Side-chain replacements in a minibinder against a transcriptional repressor

The target was a transcriptional repressor from an Oscillospiraceae bacterium.

Target sequence: MIQKRAAVLQVLRDSEGHLQAEEIYRRVKEKYPGIVLATVYNNLHALCEAGLIRHIPTMEGADFYDKTVTPHEHAVCSVCGRLMDADIEDFGTVLRQYTKLPILHYDLILHTVCPECNEQ

Starting binder, 82 residues: SIIITLWIVFGSGTRLRITISIDKEKGTKRVIVYVNGELLYEKFRKGDDITEFVNEKVRRSLSRDLRRLIPRLVKFLIRIAQ

All structures and binding outcomes described here were predicted by computation, and none was measured.

The first candidate carried Ile4→Leu in the binder's first strand, and it was predicted to bind more tightly than the starting design. Ile4 had touched target Leu110, whereas leucine also reached target Leu108, probably because its branch lies farther from the backbone. Binder Leu77 and Ile80 gained contact with target Phe91, although binder Leu73 lost target Leu95. This candidate became the parent, the best design so far and the basis for further replacements.

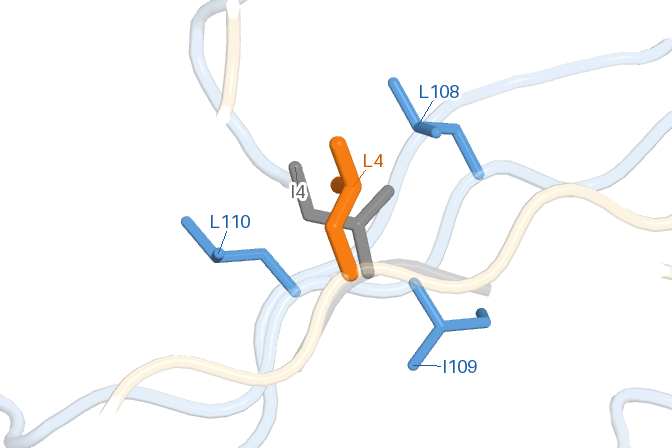
Ile4→Leu beside target Leu108, Ile109 and Leu110, with the old side chain gray, the new one orange and target residues blue. These views use one predicted model apiece and draw its polar contacts as dashes; the text follows the consensus of the predictions, so the two can differ.

Leu73→Ile, in the binder's second helix, was a predicted loss for binding. Leucine had rested against target Tyr98, and isoleucine met target Leu95 instead. The two are similarly hydrophobic, so shape was the likelier cause, perhaps because branching next to the backbone suits a helix less well. Leu73 stayed.

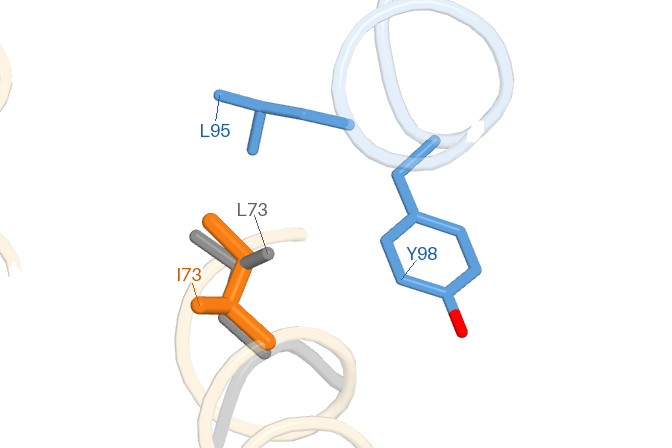
Leu73→Ile with target Leu95 and Tyr98.

Asp65→Ser, in the same helix, left predicted binding unchanged. Both side chains touched target Leu101, which suggested that this contact did not need a negative charge. The parent was retained.

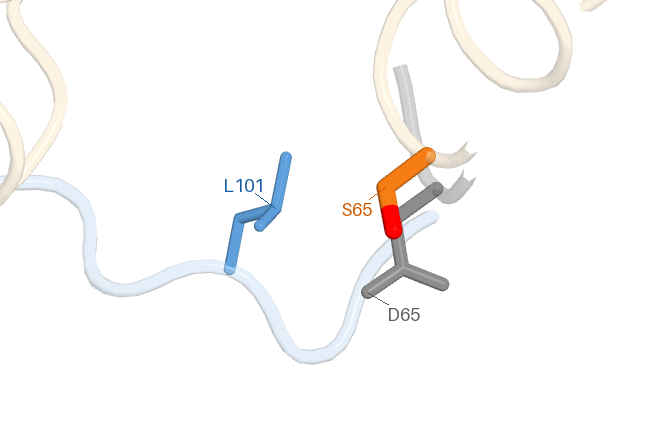
Asp65→Ser next to target Leu101.

The candidate combining Leu6→Asp, Trp7→Gln and Leu66→Glu looked like a worse binder than the parent in the prediction. Asp6 still met target Phe91 and Leu108 but lost Tyr106. Gln7 kept the backbone hydrogen bond to target Asp107 without tryptophan's contact with Pro57, and Glu66 only grazed target Leu101. Placing charges against hydrophobic side chains was plausibly costly, though no single replacement could be blamed. None was kept.

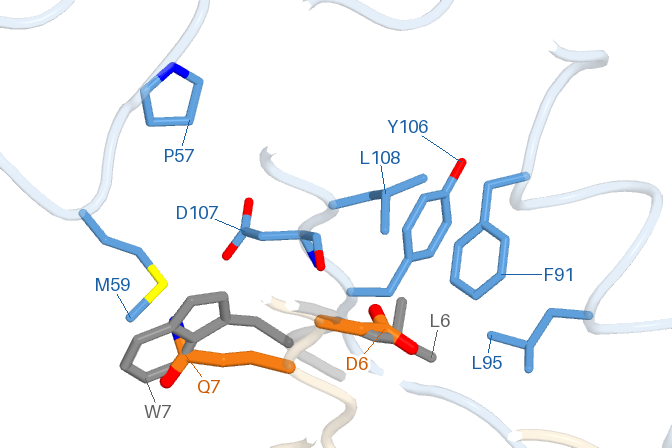
Leu6→Asp and Trp7→Gln with target Pro57, Phe91, Tyr106, Asp107 and Leu108.

With Trp7→Phe, Asp65→Glu and Phe76→His, the next candidate was modelled as a stronger binder than the parent. Phe7 traded target Pro57 for Met59 and His105 while keeping its backbone bond, and Glu65 still touched target Leu101. In the second helix, His76 preserved phenylalanine's contacts with target Phe91, Val94 and Tyr98 and added a hydrogen bond to Tyr98. A ring that can both pack and hydrogen-bond may suit that spot, but its contribution was not isolated. All three replacements entered the new parent.

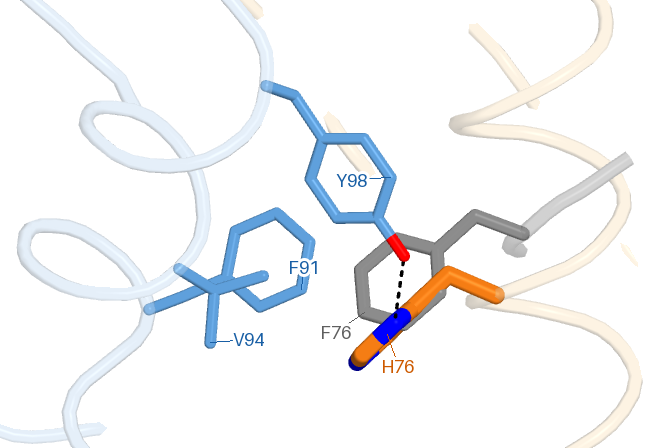
Phe76→His among target Phe91, Val94 and Tyr98.

The binder bearing Leu6→Gln, Glu65→Arg and Leu77→Ile was expected to stick to the target far worse than the parent. The complex could not be modelled reliably, so the new contacts were unknown. In the parent, Leu6 had touched target Phe91 and Leu108, Glu65 target Leu101, and Leu77 target Phe91. A polar residue at position 6 was again one suspect among several, and the candidate was dropped.

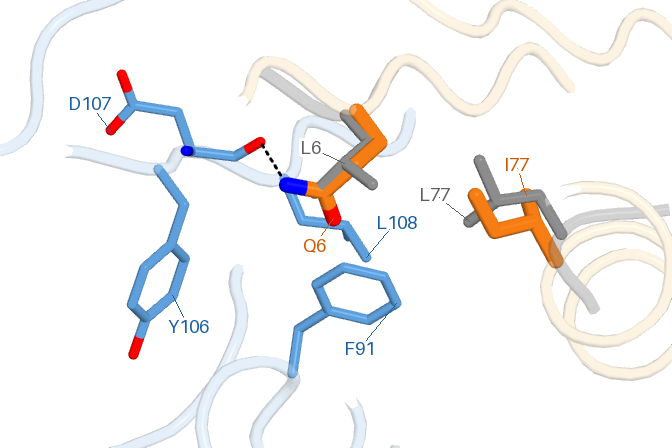
Leu6→Gln and Leu77→Ile with target Phe91, Tyr106, Asp107 and Leu108.

Once Leu4→Phe, Leu6→Phe and Val9→Ile were introduced into the first strand, the binder was predicted to hold the target much more loosely. Phe4 kept target Leu108 and Leu110, Ile9 kept its packing and backbone bonds with target Leu104 and His105, and Phe6 added target Leu95 and Tyr106 to its neighbours. The contacts did not explain the loss, though larger side chains may have crowded the interface. The parent stood.

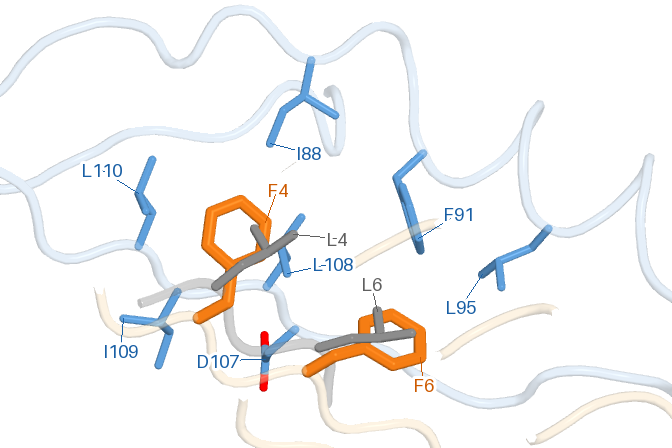
Leu4→Phe and Leu6→Phe with target Phe91, Leu95, Leu108 and Leu110.

Together, Ile8→Phe and Leu69→Phe were a large computed loss for binding. On the strand, Phe8 retained target Leu95 and Ile103 and added Tyr106. On the helix, Phe69 lay against target Tyr98 and Thr99 as leucine had, while binder His76 lost target Phe91. One or both rings may have been too bulky for sites that accommodated aliphatic side chains. Neither was kept.

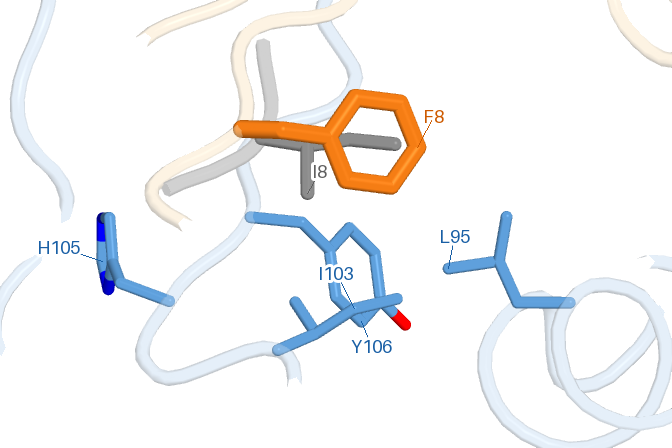
Ile8→Phe with target Leu95, Ile103, His105 and Tyr106.

Gly11→Lys, in the loop after the first strand, made no real difference to predicted binding. Lysine preserved glycine's backbone hydrogen bond to target Pro102 and added packing against Pro102 and Leu104. Such contacts at the rim of the interface apparently offered little net benefit, and Gly11 remained.

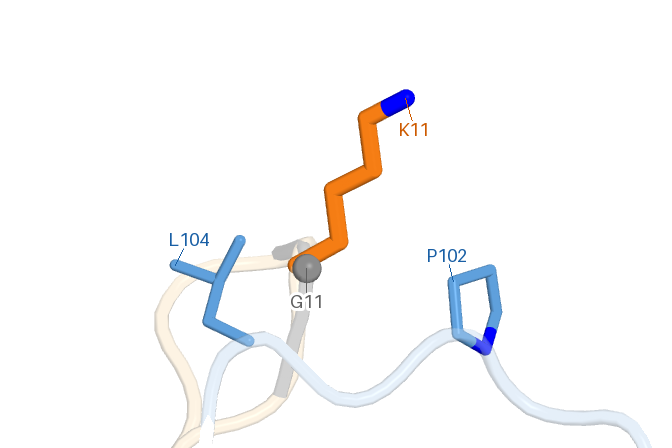
Gly11→Lys beside target Pro102 and Leu104.

In the model, the candidate with Leu4→Lys, Gly11→Glu and Leu69→Tyr looked like a far worse binder than the parent. Lys4 kept target Leu110 but lost Leu108, while Glu11 made the same contacts as lysine had in that loop. Tyr69 kept target Tyr98 and Thr99 and hydrogen-bonded to the backbone of target Leu95, but binder His76 and Ile80 both lost target Phe91. Poorer hydrophobic packing may have outweighed the new bond. The set was discarded.

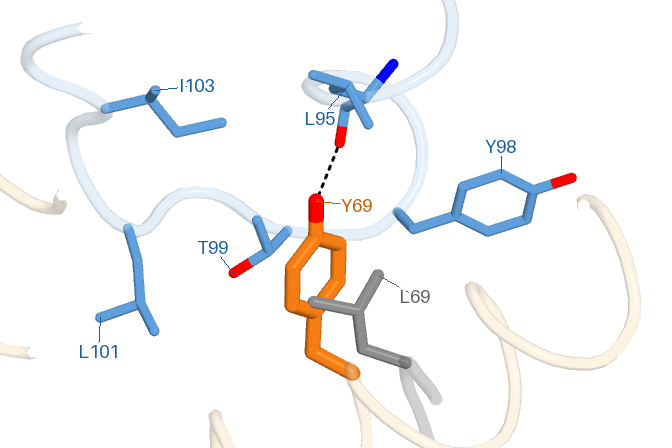
Leu69→Tyr with target Leu95, Tyr98, Thr99 and Leu101.

The candidate carrying Ile2→Glu and Thr5→Glu was a stronger predicted binder than the parent. At the start of the first strand, Ile2 had only brushed the target, whereas Glu2 lay against target Leu110 and Thr112 and hydrogen-bonded to Thr112. Glu5 kept threonine's backbone bond to target Ile109 and added a hydrogen bond to His111. Binder His76 also gained a bond to target Glu89, and binder Leu73 reached target Phe91. Glutamate's length and hydrogen-bond acceptors probably suited these polar partners, though the two replacements were not tested separately. Both went into the new parent.

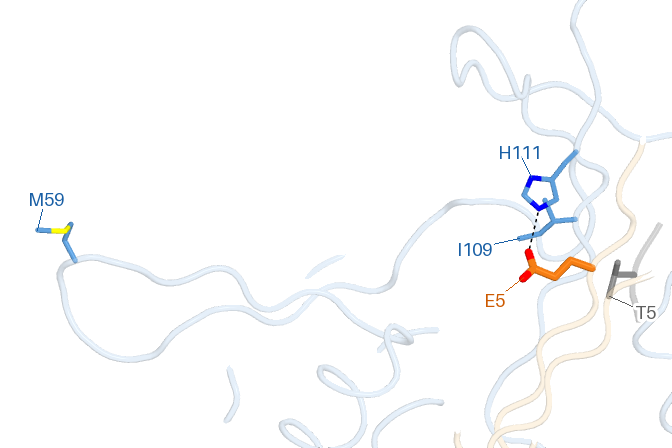
Thr5→Glu with target Met59, Ile109 and His111.

The binder bearing Gly11→Lys and Arg30→Leu was expected to stick about as well as the parent. Lys11 again added contact with target Pro102 and Leu104. Position 30, in the third strand, had no lasting target contact with either side chain, consistent with the neutral result. The parent was unchanged.

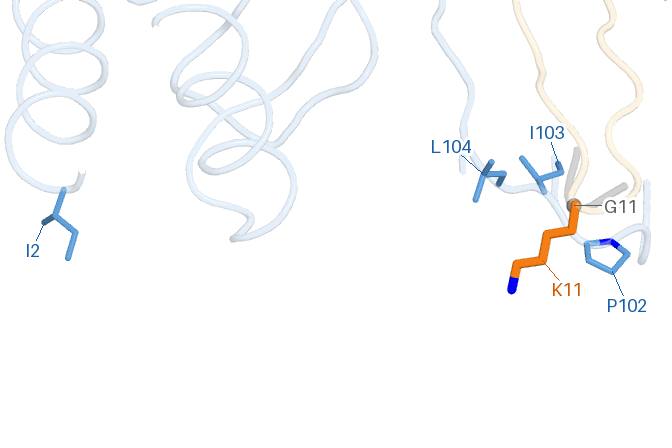
Gly11→Lys near target Pro102, Ile103 and Leu104.

With Gly11→Lys, Thr19→Val and Ile22→Val in place, the binder was predicted to hold the target as before. Lys11 repeated its rim contacts. In the second strand, Val19 reached target Met59, which threonine had not steadily touched, and position 22 stayed out of the interface. The added contacts brought no evident gain, and the replacements were not adopted.

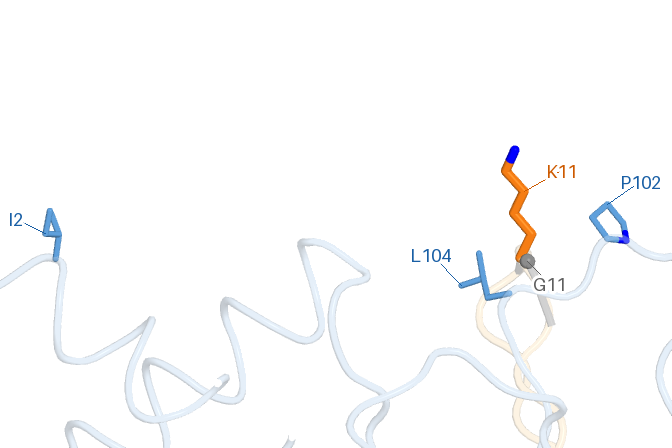
Gly11→Lys with target Pro102 and Leu104.

The pair Ile3→Glu and Leu69→Glu was a large predicted loss for binding. Glu3 kept isoleucine's packing and backbone bond with target His111, and Glu69 still met target Tyr98 and Thr99. However, binder Leu73 lost target Phe91, and binder His76 lost its bond to target Glu89. Unlike those at positions 2 and 5, these glutamates gained no hydrogen bonds to the target, so their charges may have been partly buried without compensation. Both were rejected.

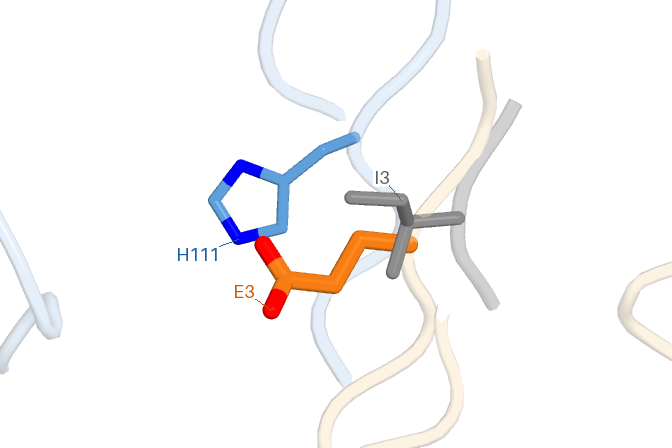
Ile3→Glu against target His111.

Leu73→His greatly weakened modelled binding. Leucine had bridged target Phe91 and Leu95, but histidine kept only Leu95. Other contacts shifted too, with binder Leu69 losing target Tyr98 and binder His76 losing its bond to target Glu89. Taken with the isoleucine result, this suggested that the site needed leucine's shape as well as its hydrophobicity. Leu73 was retained.

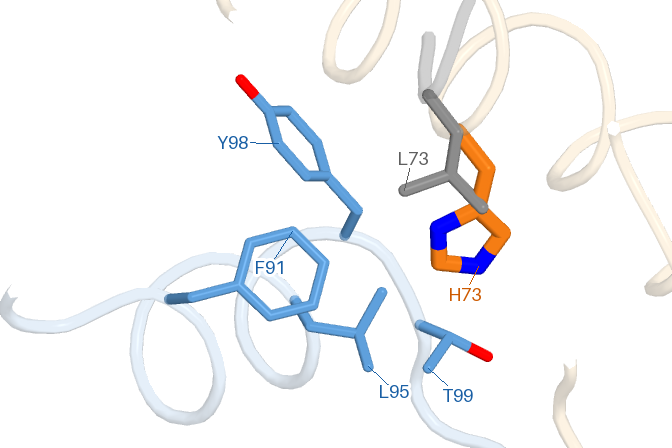
Leu73→His among target Phe91, Leu95, Tyr98 and Thr99.

The candidate with Gly11→Lys, Asp49→His and Glu56→Arg looked neither better nor worse than the parent in predicted binding. Lys11 once more lay against target Pro102 and Leu104. Position 49 in the fifth strand and position 56 in the first helix had no persistent target contacts before or after, which probably explained why their changes of charge mattered little. None was carried forward.

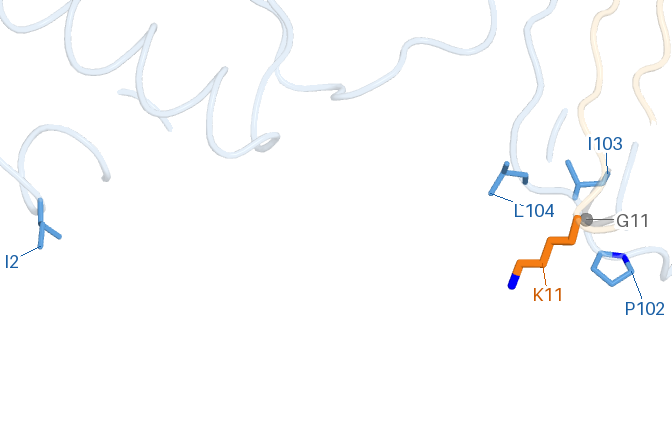
Gly11→Lys alongside target Pro102, Ile103 and Leu104.

The Ala81→Leu candidate was essentially no different from the parent in computed binding. At the end of the second helix, alanine had made no stable target contact, and leucine only skimmed target Leu110, apparently too lightly to matter. Ala81 stayed.

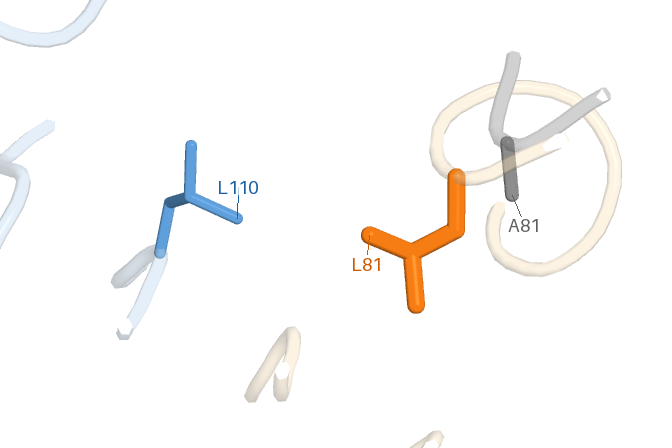
Ala81→Leu near target Leu110.

The binder bearing Glu2→Gln, Phe10→Arg and Leu73→Met was predicted to stick far worse than the parent. No dependable arrangement of the complex emerged, leaving the new contacts unknown. In the parent, Glu2 had bonded to target Thr112, Phe10 had covered target Leu101 and Ile103, and Leu73 had touched target Phe91 and Leu95. Arginine on a hydrophobic patch was a plausible cause, but so was another departure from leucine at position 73. The parent was kept.

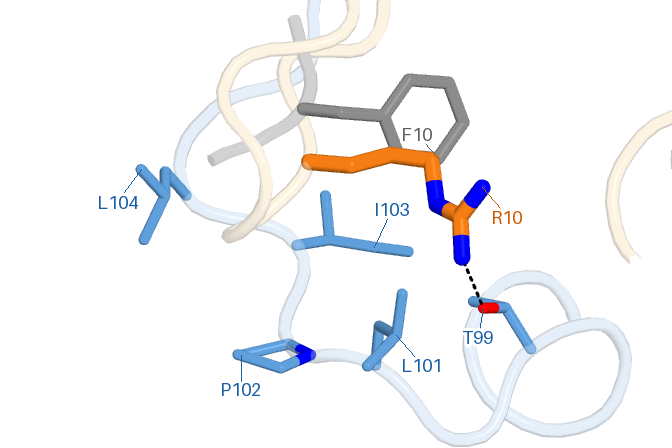
Phe10→Arg with target Leu101, Pro102, Ile103 and Leu104.

The best design overall therefore carried Ile2→Glu, Ile4→Leu, Thr5→Glu, Trp7→Phe, Asp65→Glu and Phe76→His. It was predicted to bind far better than the starting binder, through a confidently modelled interface.

Final binder: SEILELFIVFGSGTRLRITISIDKEKGTKRVIVYVNGELLYEKFRKGDDITEFVNEKVRRSLSRELRRLIPRLVKHLIRIAQ

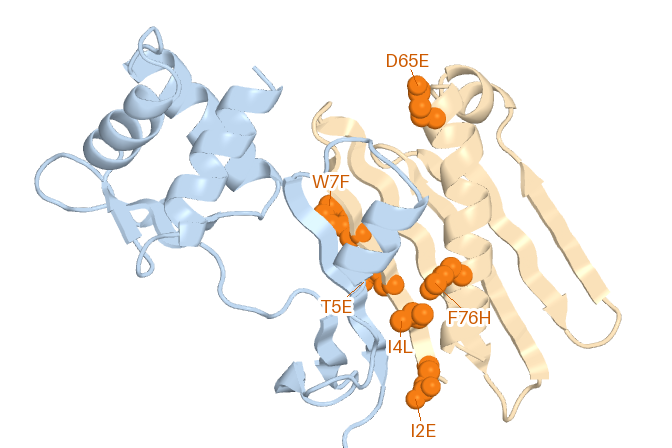
The whole final complex, with the target pale blue, the binder pale orange and side chains that differ from the start as orange spheres.

For this target, the predictions favored a binder strand paired with the target strand running from Leu104 to Thr112, with backbone hydrogen bonds made by binder positions 3, 5, 7, 9 and 11. Along one face of that strand, binder Leu4, Leu6, Ile8 and Phe10 covered target Leu108, Phe91, Leu95, Ile103 and Leu101, while Ile3, Phe7 and Val9 met target His111, His105 and Leu104. The second helix completed the hydrophobic surface, with Leu66 on target Leu101, Leu69 and Arg72 on target Tyr98, and Leu73, Leu77 and Ile80 around target Phe91. Replacements tested alone supported leucine over isoleucine at position 4, and leucine over isoleucine or histidine at position 73.

Polar side chains were favored where they found partners: binder Glu2 with target Thr112, Glu5 with target His111, and His76 with target Glu89 and Tyr98, although each arrived alongside other replacements. Changes at binder positions 11 and 81, or away from the interface, offered no predicted gain. The predictions argued against combinations that put charged or polar residues at binder positions 3, 4, 6, 10, 66 or 69, or aromatic rings at positions 4, 6, 8 or 69. They favored closely fitting hydrophobic side chains in the centre and hydrogen-bonding ones at the edges.